# Editing a minibinder against L-2-amino-thiazoline-4-carboxylic acid hydrolase

The binder covered the N-terminal helix of a bacterial L-2-amino-thiazoline-4-carboxylic acid hydrolase and a nearby loop, a surface of hydrophobic side chains interspersed with arginines. All complexes described here were models, and all binding outcomes were predictions drawn from them.

Target sequence: MVRDEMTQAVRSAIEDRAMYLYLLFKEMQAAFGNEKAEAVARRAIFRYGQVKGRAGGPMRLPEDFVEHQMRPGRQEIFEKEVAERSSERCEIRFRYCPLVEAWKRLGATDQELAQLCDIAMEGDHGMLSDTPLELLVPATLAKGDPCCRLVVQLRK

Starting binder, 67 residues: SEFESFEEFKEYILNLMEMDFPIAHLAKQFVAEAFVKGEITRDQMEEILSHFSPDDRQQVYDMVKAQ

Folding the sequences together gives this model.
Amino acid sequence: MVRDEMTQAVRSAIEDRAMYLYLLFKEMQAAFGNEKAEAVARRAIFRYGQVKGRAGGPMRLPEDFVEHQMRPGRQEIFEKEVAERSSERCEIRFRYCPLVEAWKRLGATDQELAQLCDIAMEGDHGMLSDTPLELLVPATLAKGDPCCRLVVQLRK
Amino acid sequence: SEFESFEEFKEYILNLMEMDFPIAHLAKQFVAEAFVKGEITRDQMEEILSHFSPDDRQQVYDMVKAQ
């Protein structure tokens, strides 16, 4: 099996899931209004993140998050690179996001991209919710930045 | 590009197995396809499957039989 073909198949599966989120969110907005639709989506995705966090094993230090994110297969999907690595703080940059690409193809506006990306980050917060780690996201592809910046540090 | 070794392929598969259900399902399909195409041996497939749950192992065997 060619590695690039496997990576593209995985990206396609993530894009398909992103399409479901987008379409469901649009229907909820139409049915219930933006505020309620966003609240429901954030809660669901936070809980999804908790499920993934329980499956993924313990993370105690920022470096554990980097190890988890940079594993072969996981790294290639989002074109990740480590910008900073220390016991107090780590930063990973994502140069590609299958979620954003899928939403763009569906015709999402810049405002919708930023909103959906922010909602999707609830998954990462849910994943870290039972750990001593917190996530900050000072830059995202969805907002037009050149990459996503994921900063992980110990909670204060 | 292609994997440089079986060990690279195995590591890639095992990391995908720890991801979301649709991705973990694809990982099982990749193992079955690699074996059927002769890209990995039965011993190599069994080494990968030794890390899987009994249900996941059986799904790979079923995928191999379906081909």

The binder's first helix lay against the target's Met6 and Val10 and the loop from Arg71 to Ile77, while its second helix ran along Met6, Ala9, Val10 and Ile14. Each round was compared with the parent sequence, the best design up to that point.

## Proline in place of Leu16

Proline in place of Leu16 gave a predicted loss. The leucine, in the first helix, had packed against the target's Val10, and the variant could not be placed reliably. Proline lacks the amide hydrogen needed within a helix, so it probably disturbed the backbone as well as shortening the side chain.

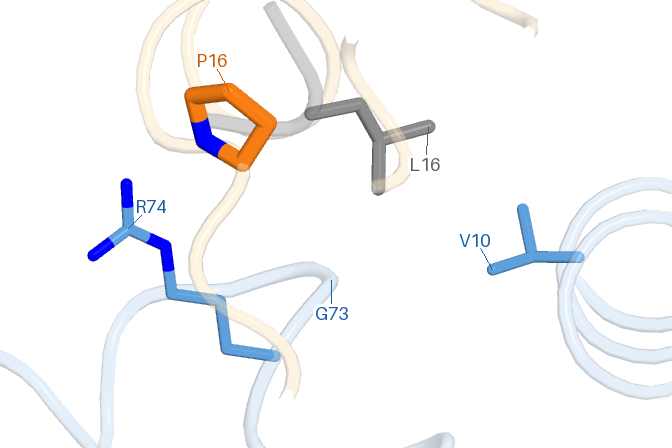
Proline in place of Leu16, laid onto the earlier pose near target Val10, Gly73 and Arg74, with the old side chain gray, the new one orange and target residues blue. Each close-up shows one of several predicted models, with close polar atoms joined by dashes; the discussion ignores those that don't recur across predictions.

## Glutamine in place of Glu18

With glutamine in place of Glu18, predicted binding was essentially unchanged, and the parent sequence stayed. This first-helix glutamate had formed salt bridges with the target's Arg71 and Arg74. A neutral amide can still accept hydrogen bonds from arginine, which might explain the tolerance, although the variant's pose was too uncertain to tell.

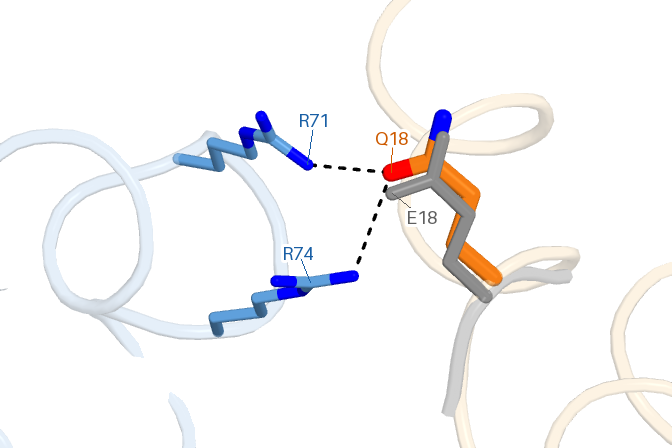
Glutamine in place of Glu18, with target Arg71 and Arg74.

## Tyrosine in place of Phe9 and alanine in place of Phe30

Tyrosine in place of Phe9, together with alanine in place of Phe30, weakened the modelled interaction. From separate helices, both phenylalanines had touched the target's Met6, and Phe30 had also covered Ala9 and Val10. No dependable pose emerged. Either the added hydroxyl or the missing ring could have spoiled this hydrophobic packing.

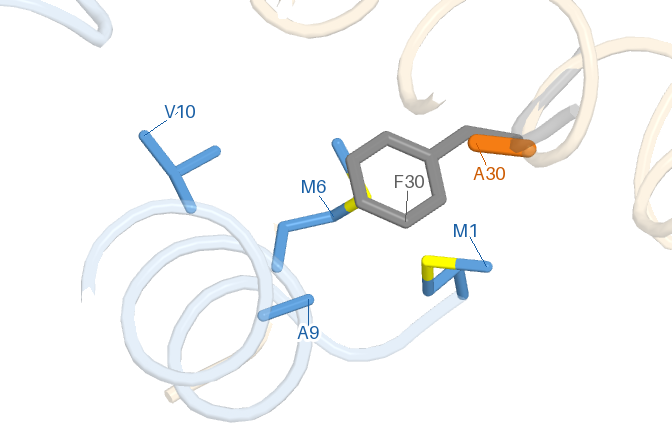
Alanine in place of Phe30, with target Met1, Met6, Ala9 and Val10.

## Asparagine in place of Ser1

The predicted effect of asparagine in place of Ser1 was neutral, and it was not adopted. Both residues hydrogen-bonded through their backbone to the target's Arg3 and Asp4, so the side chain at this terminus apparently mattered little.

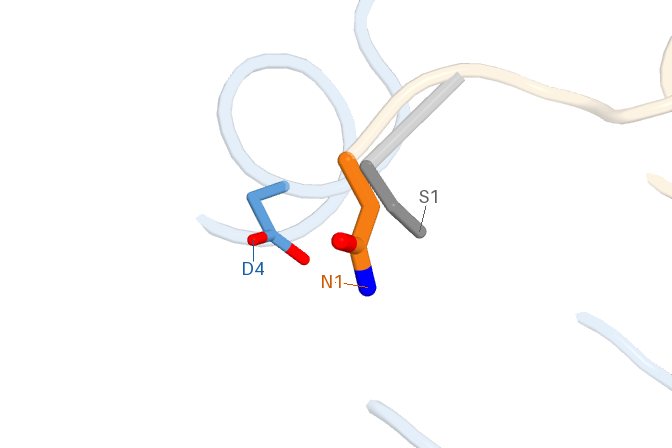
Asparagine in place of Ser1, with target Asp4.

## Aspartate in place of Pro22

Aspartate in place of Pro22 was expected to enhance affinity, and the variant became the parent sequence. The proline, early in the second helix, had made no lasting contact with the target. The aspartate grazed the target's Ala13 and Arg17, and the binder's Asp20 gained packing against Arg17. Extra negative charge near that arginine plausibly helped, though the direct contact was light.

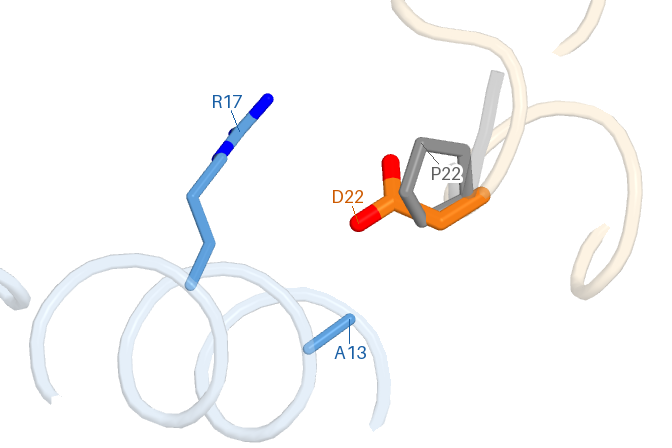
Aspartate in place of Pro22, with target Ala13 and Arg17.

## Glutamate in place of Lys37

Glutamate in place of Lys37 made no appreciable difference to the prediction and was set aside. Neither side chain engaged the target steadily from this late position in the second helix, which probably explained why the charge reversal was tolerated.

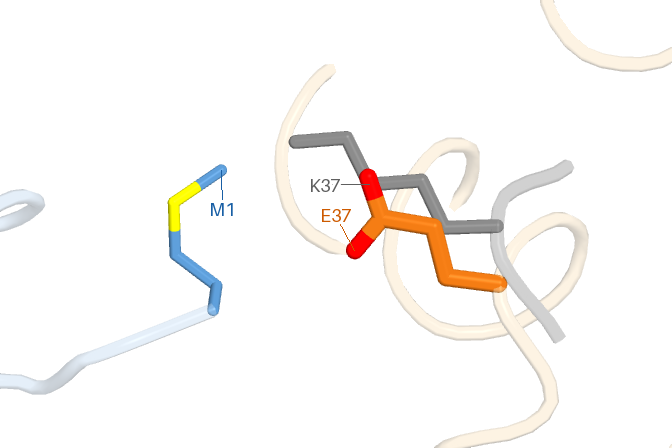
Glutamate in place of Lys37, with target Met1.

## Tryptophan in place of Asn15 and tyrosine in place of Ile40

A large predicted loss followed from tryptophan in place of Asn15 combined with tyrosine in place of Ile40. Asn15, in the first helix, had packed on the target's Arg71 and hydrogen-bonded to the backbone of Pro72, whereas Ile40 lay in a loop without persistent target contact. The variant's placement was unresolved. A bulky indole may have fitted poorly against the target loop, but the tyrosine could also have contributed.

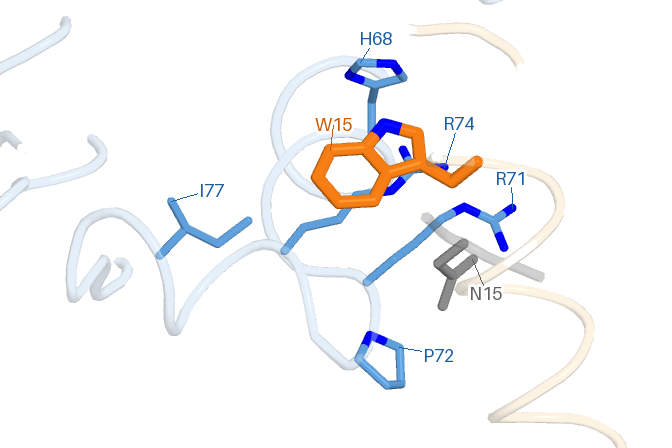
Tryptophan in place of Asn15, with target His68, Arg71, Pro72, Arg74 and Ile77.

## Arginine in place of Glu2 and aspartate in place of Phe30

With arginine in place of Glu2 and aspartate in place of Phe30, the binder was far less likely to bind, by the model. Glu2, in the N-terminal loop, had only brushed the start of the target, while Phe30 had covered its Met6, Ala9 and Val10. No reliable pose was found. A carboxylate would suit that nonpolar patch badly, though the arginine's share of the loss remained unknown.

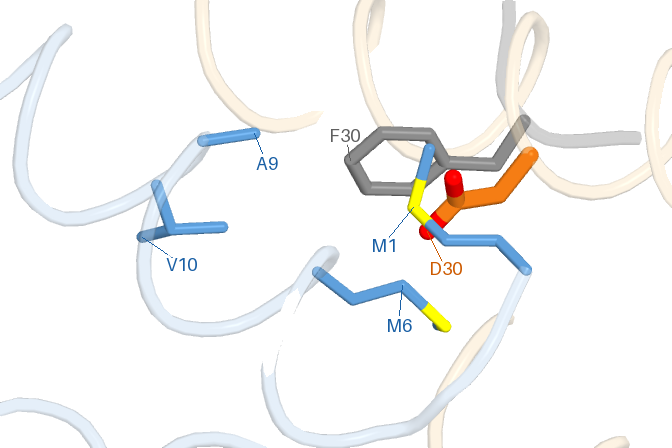
Aspartate in place of Phe30, with target Met1, Met6, Ala9 and Val10.

## Tryptophan in place of Met19

Tryptophan in place of Met19 left the modelled interaction about as strong as before, so methionine was retained. From the end of the first helix, the tryptophan kept the packing on the target's Arg74 and Ile77 and also reached Phe78. The binder's Asn15 gained a backbone hydrogen bond to Arg74. There seemed to be room for a larger side chain, but the added contacts brought no predicted benefit.

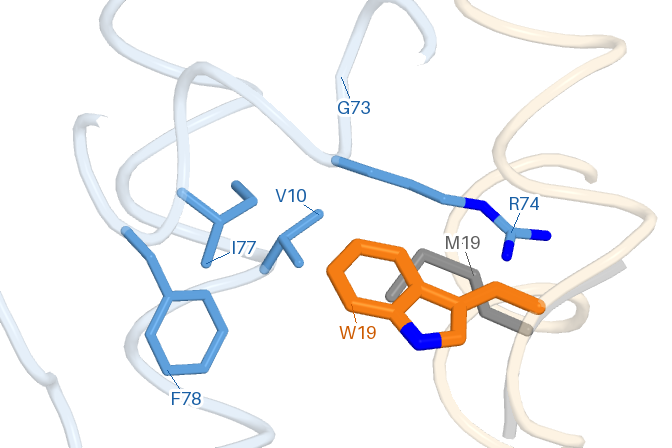
Tryptophan in place of Met19, with target Val10, Gly73, Arg74, Ile77 and Phe78.

## Phenylalanine in place of Tyr12 and glycine in place of Asp20

Phenylalanine in place of Tyr12, with glycine in place of Asp20, produced a large predicted gain, and both entered the parent sequence. In the first helix, the new ring stayed on the target's Met6, Pro72 and Gly73 and reached Glu76, but lost the tyrosine's hydrogen bonds to Thr7 and its contact with Arg3. In the loop between the first two helices, Asp20 had formed salt bridges with the target's Arg17 and Lys52 and a hydrogen bond with Tyr48. Glycine only skimmed Arg17.

Elsewhere, the binder's Leu16 settled against Gly73, and the backbone of its Met19 hydrogen-bonded to Arg17. The lost polar contacts may not have repaid the cost of shedding water, or a more flexible turn may have seated the helices better. Neither edit could be credited alone.

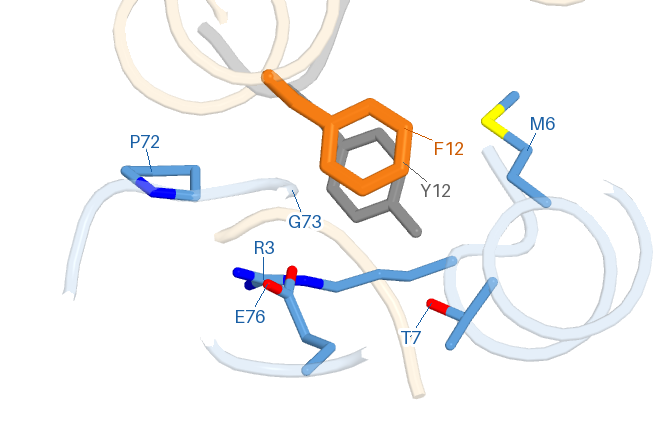
Phenylalanine in place of Tyr12, with target Arg3, Met6, Thr7, Pro72, Gly73 and Glu76.

## Glutamate in place of Ile23

Glutamate in place of Ile23 was expected to reduce affinity sharply. The isoleucine, in the second helix, had packed on the target's Val10, Ile14 and Arg17, and glutamate traded this for a salt bridge with Arg17. The binder's Phe12 and Leu16 lost contact with Glu76 and Gly73, respectively, and its Glu18 switched from Arg74 to Arg71. The new ion pair apparently could not replace the hydrophobic packing.

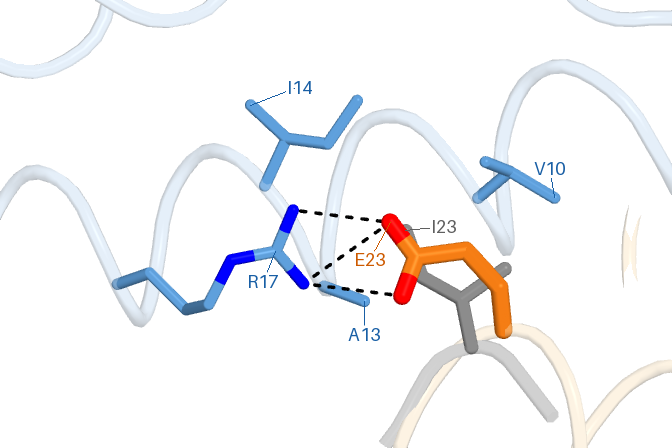
Glutamate in place of Ile23, with target Val10, Ala13, Ile14 and Arg17.

## Glycine in place of Phe12

The modelled interaction became much weaker with glycine in place of Phe12. The ring had linked Met6 on the target helix to Pro72, Gly73 and Glu76 on the target loop, and without it the binder had no well-defined pose. Glycine probably left a cavity and loosened the first helix.

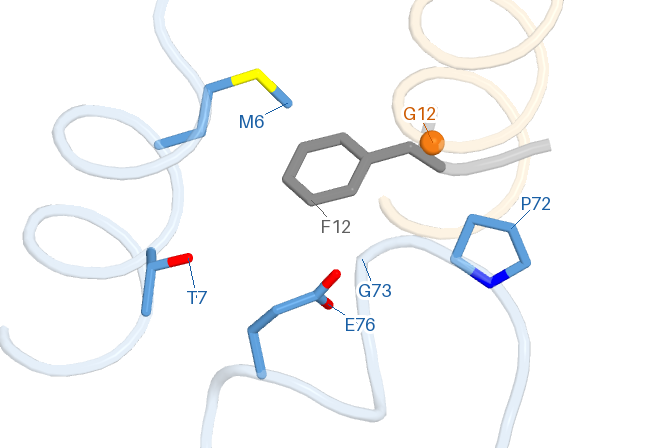
Glycine in place of Phe12, with target Met6, Thr7, Pro72, Gly73 and Glu76.

## Tyrosine in place of Glu11

Tyrosine in place of Glu11 had a strongly negative predicted effect. The glutamate, in the first helix, had rested on the target's Pro72, which tyrosine scarcely reached. The binder's Glu18 gained a salt bridge with Arg71, but its Leu16 left Gly73 and its Met19 lost the backbone bond to Arg17. These shifts suggested altered seating without fully explaining so large a loss.

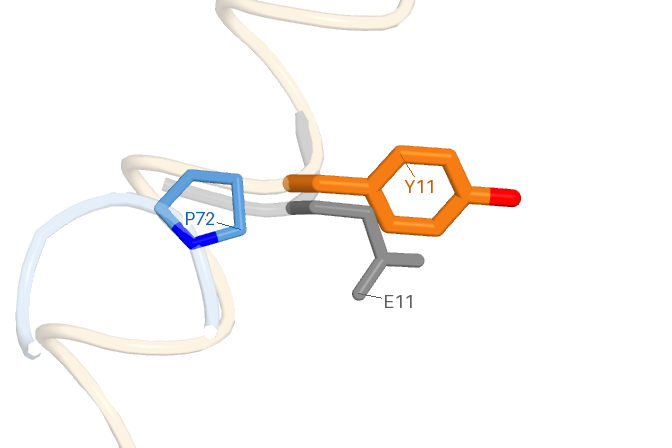
Tyrosine in place of Glu11, with target Pro72.

## Proline in place of Phe6

Proline in place of Phe6 made the binder more likely to bind, by the model, and joined the parent sequence. Neither residue held a stable target contact, and the binder's Phe3 and Glu11 lost their packing on Met1 and Pro72, respectively. The contacts therefore did not explain the gain. Proline is often well accommodated at the start of a helix, as here, and may have steadied the fold.

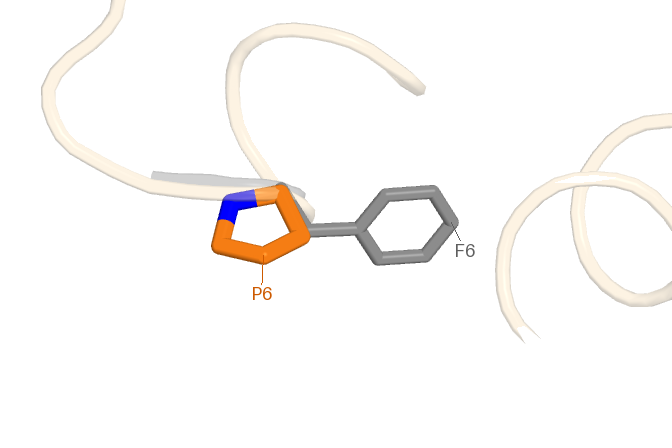
Proline in place of Phe6, with no target residue close enough to be drawn.

## Tyrosine in place of Phe30

Tyrosine in place of Phe30 caused a steep predicted loss. The phenylalanine had been lying against the target's Met1, Met6 and Ala9, and the variant could not be positioned with confidence. Since only a hydroxyl was added, the site appeared to need a closely fitting, wholly nonpolar ring, consistent with the earlier paired edits that put alanine or aspartate here.

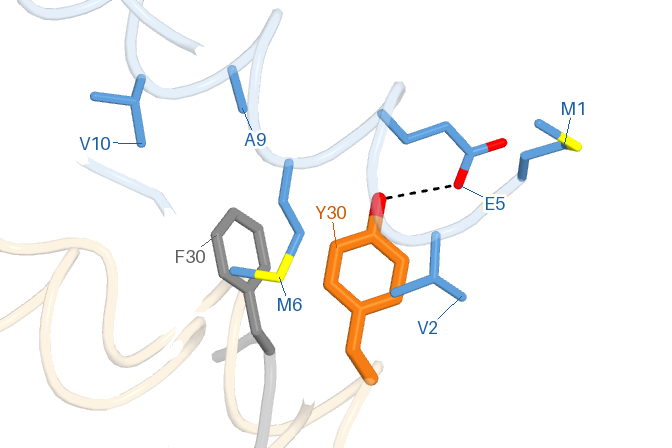
Tyrosine in place of Phe30, with target Met1, Val2, Glu5, Met6, Ala9 and Val10.

## Aspartate in place of Phe3

Aspartate in place of Phe3 was expected to reduce affinity. From the N-terminal loop, the ring had packed on the target's Arg3 and Met6, whereas aspartate made no sustained contact. Arg3 exchanged its salt bridge with the binder's Glu8 for one with Glu4, and the binder's Phe12 gained Arg3 but lost Glu76. This rearrangement seemingly did not make up for the missing cover over Met6.

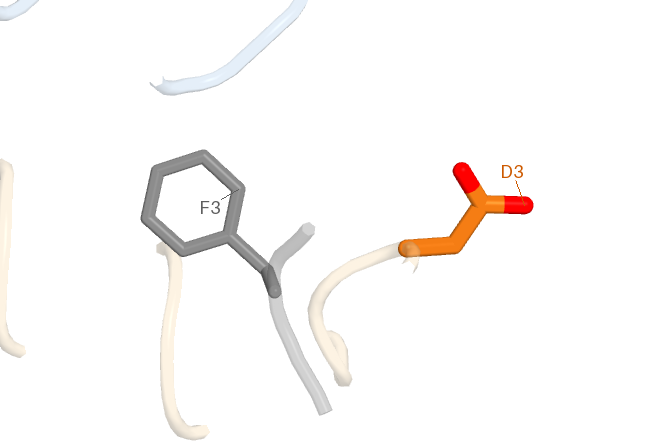
Aspartate in place of Phe3, with the old binder laid onto the new pose and no target residue close enough to be drawn.

## The resulting design

The best design carried proline in place of Phe6, phenylalanine in place of Tyr12, glycine in place of Asp20 and aspartate in place of Pro22. Its interface was modelled with confidence, and it was predicted to bind far better than the starting design.

Final binder: SEFESPEEFKEFILNLMEMGFDIAHLAKQFVAEAFVKGEITRDQMEEILSHFSPDDRQQVYDMVKAQ

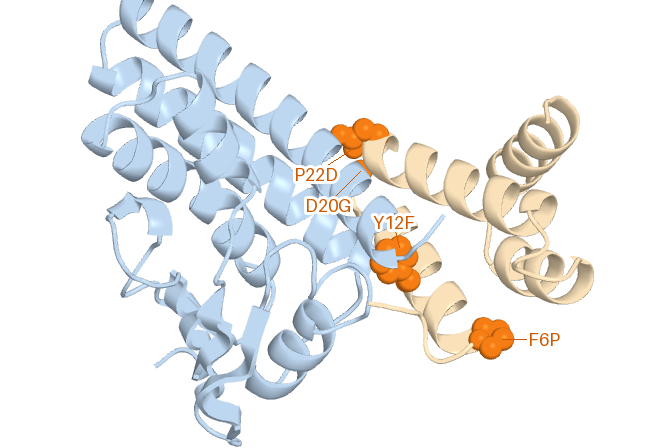
The whole final complex, with the target pale blue, the binder pale orange and side chains that differ from the start as orange spheres.

## What the target wanted from a binder

The predictions favored nonpolar cover along the target helix. The binder's Phe3, Phe9, Phe12 and Phe30 surrounded Met6, with Phe12 also reaching the target loop, while its Leu16, Ile23 and Leu26 packed around Val10. Single edits supported aromatic rings at positions 3, 12 and 30 and aliphatic side chains at 16 and 23.

Polar residues lined this core. In the final model, the binder's Glu8, Glu18 and Asp22 paired with the target's Arg3, Arg74 and Arg17, respectively, and its Asn15 hydrogen-bonded to the target loop. Of these, only Asp22 was shown to bring a predicted gain, and the charge at 18 seemed dispensable. The predictions also favored proline at 6 and the combination of Phe12 with Gly20, while tolerating the edits at 1, 19 and 37.

They argued against acidic side chains at 3 and 23, glycine at 12, proline at 16, and tyrosine at 11 or 30. Charge was favored beside the hydrophobic core, but not at the expense of its packing.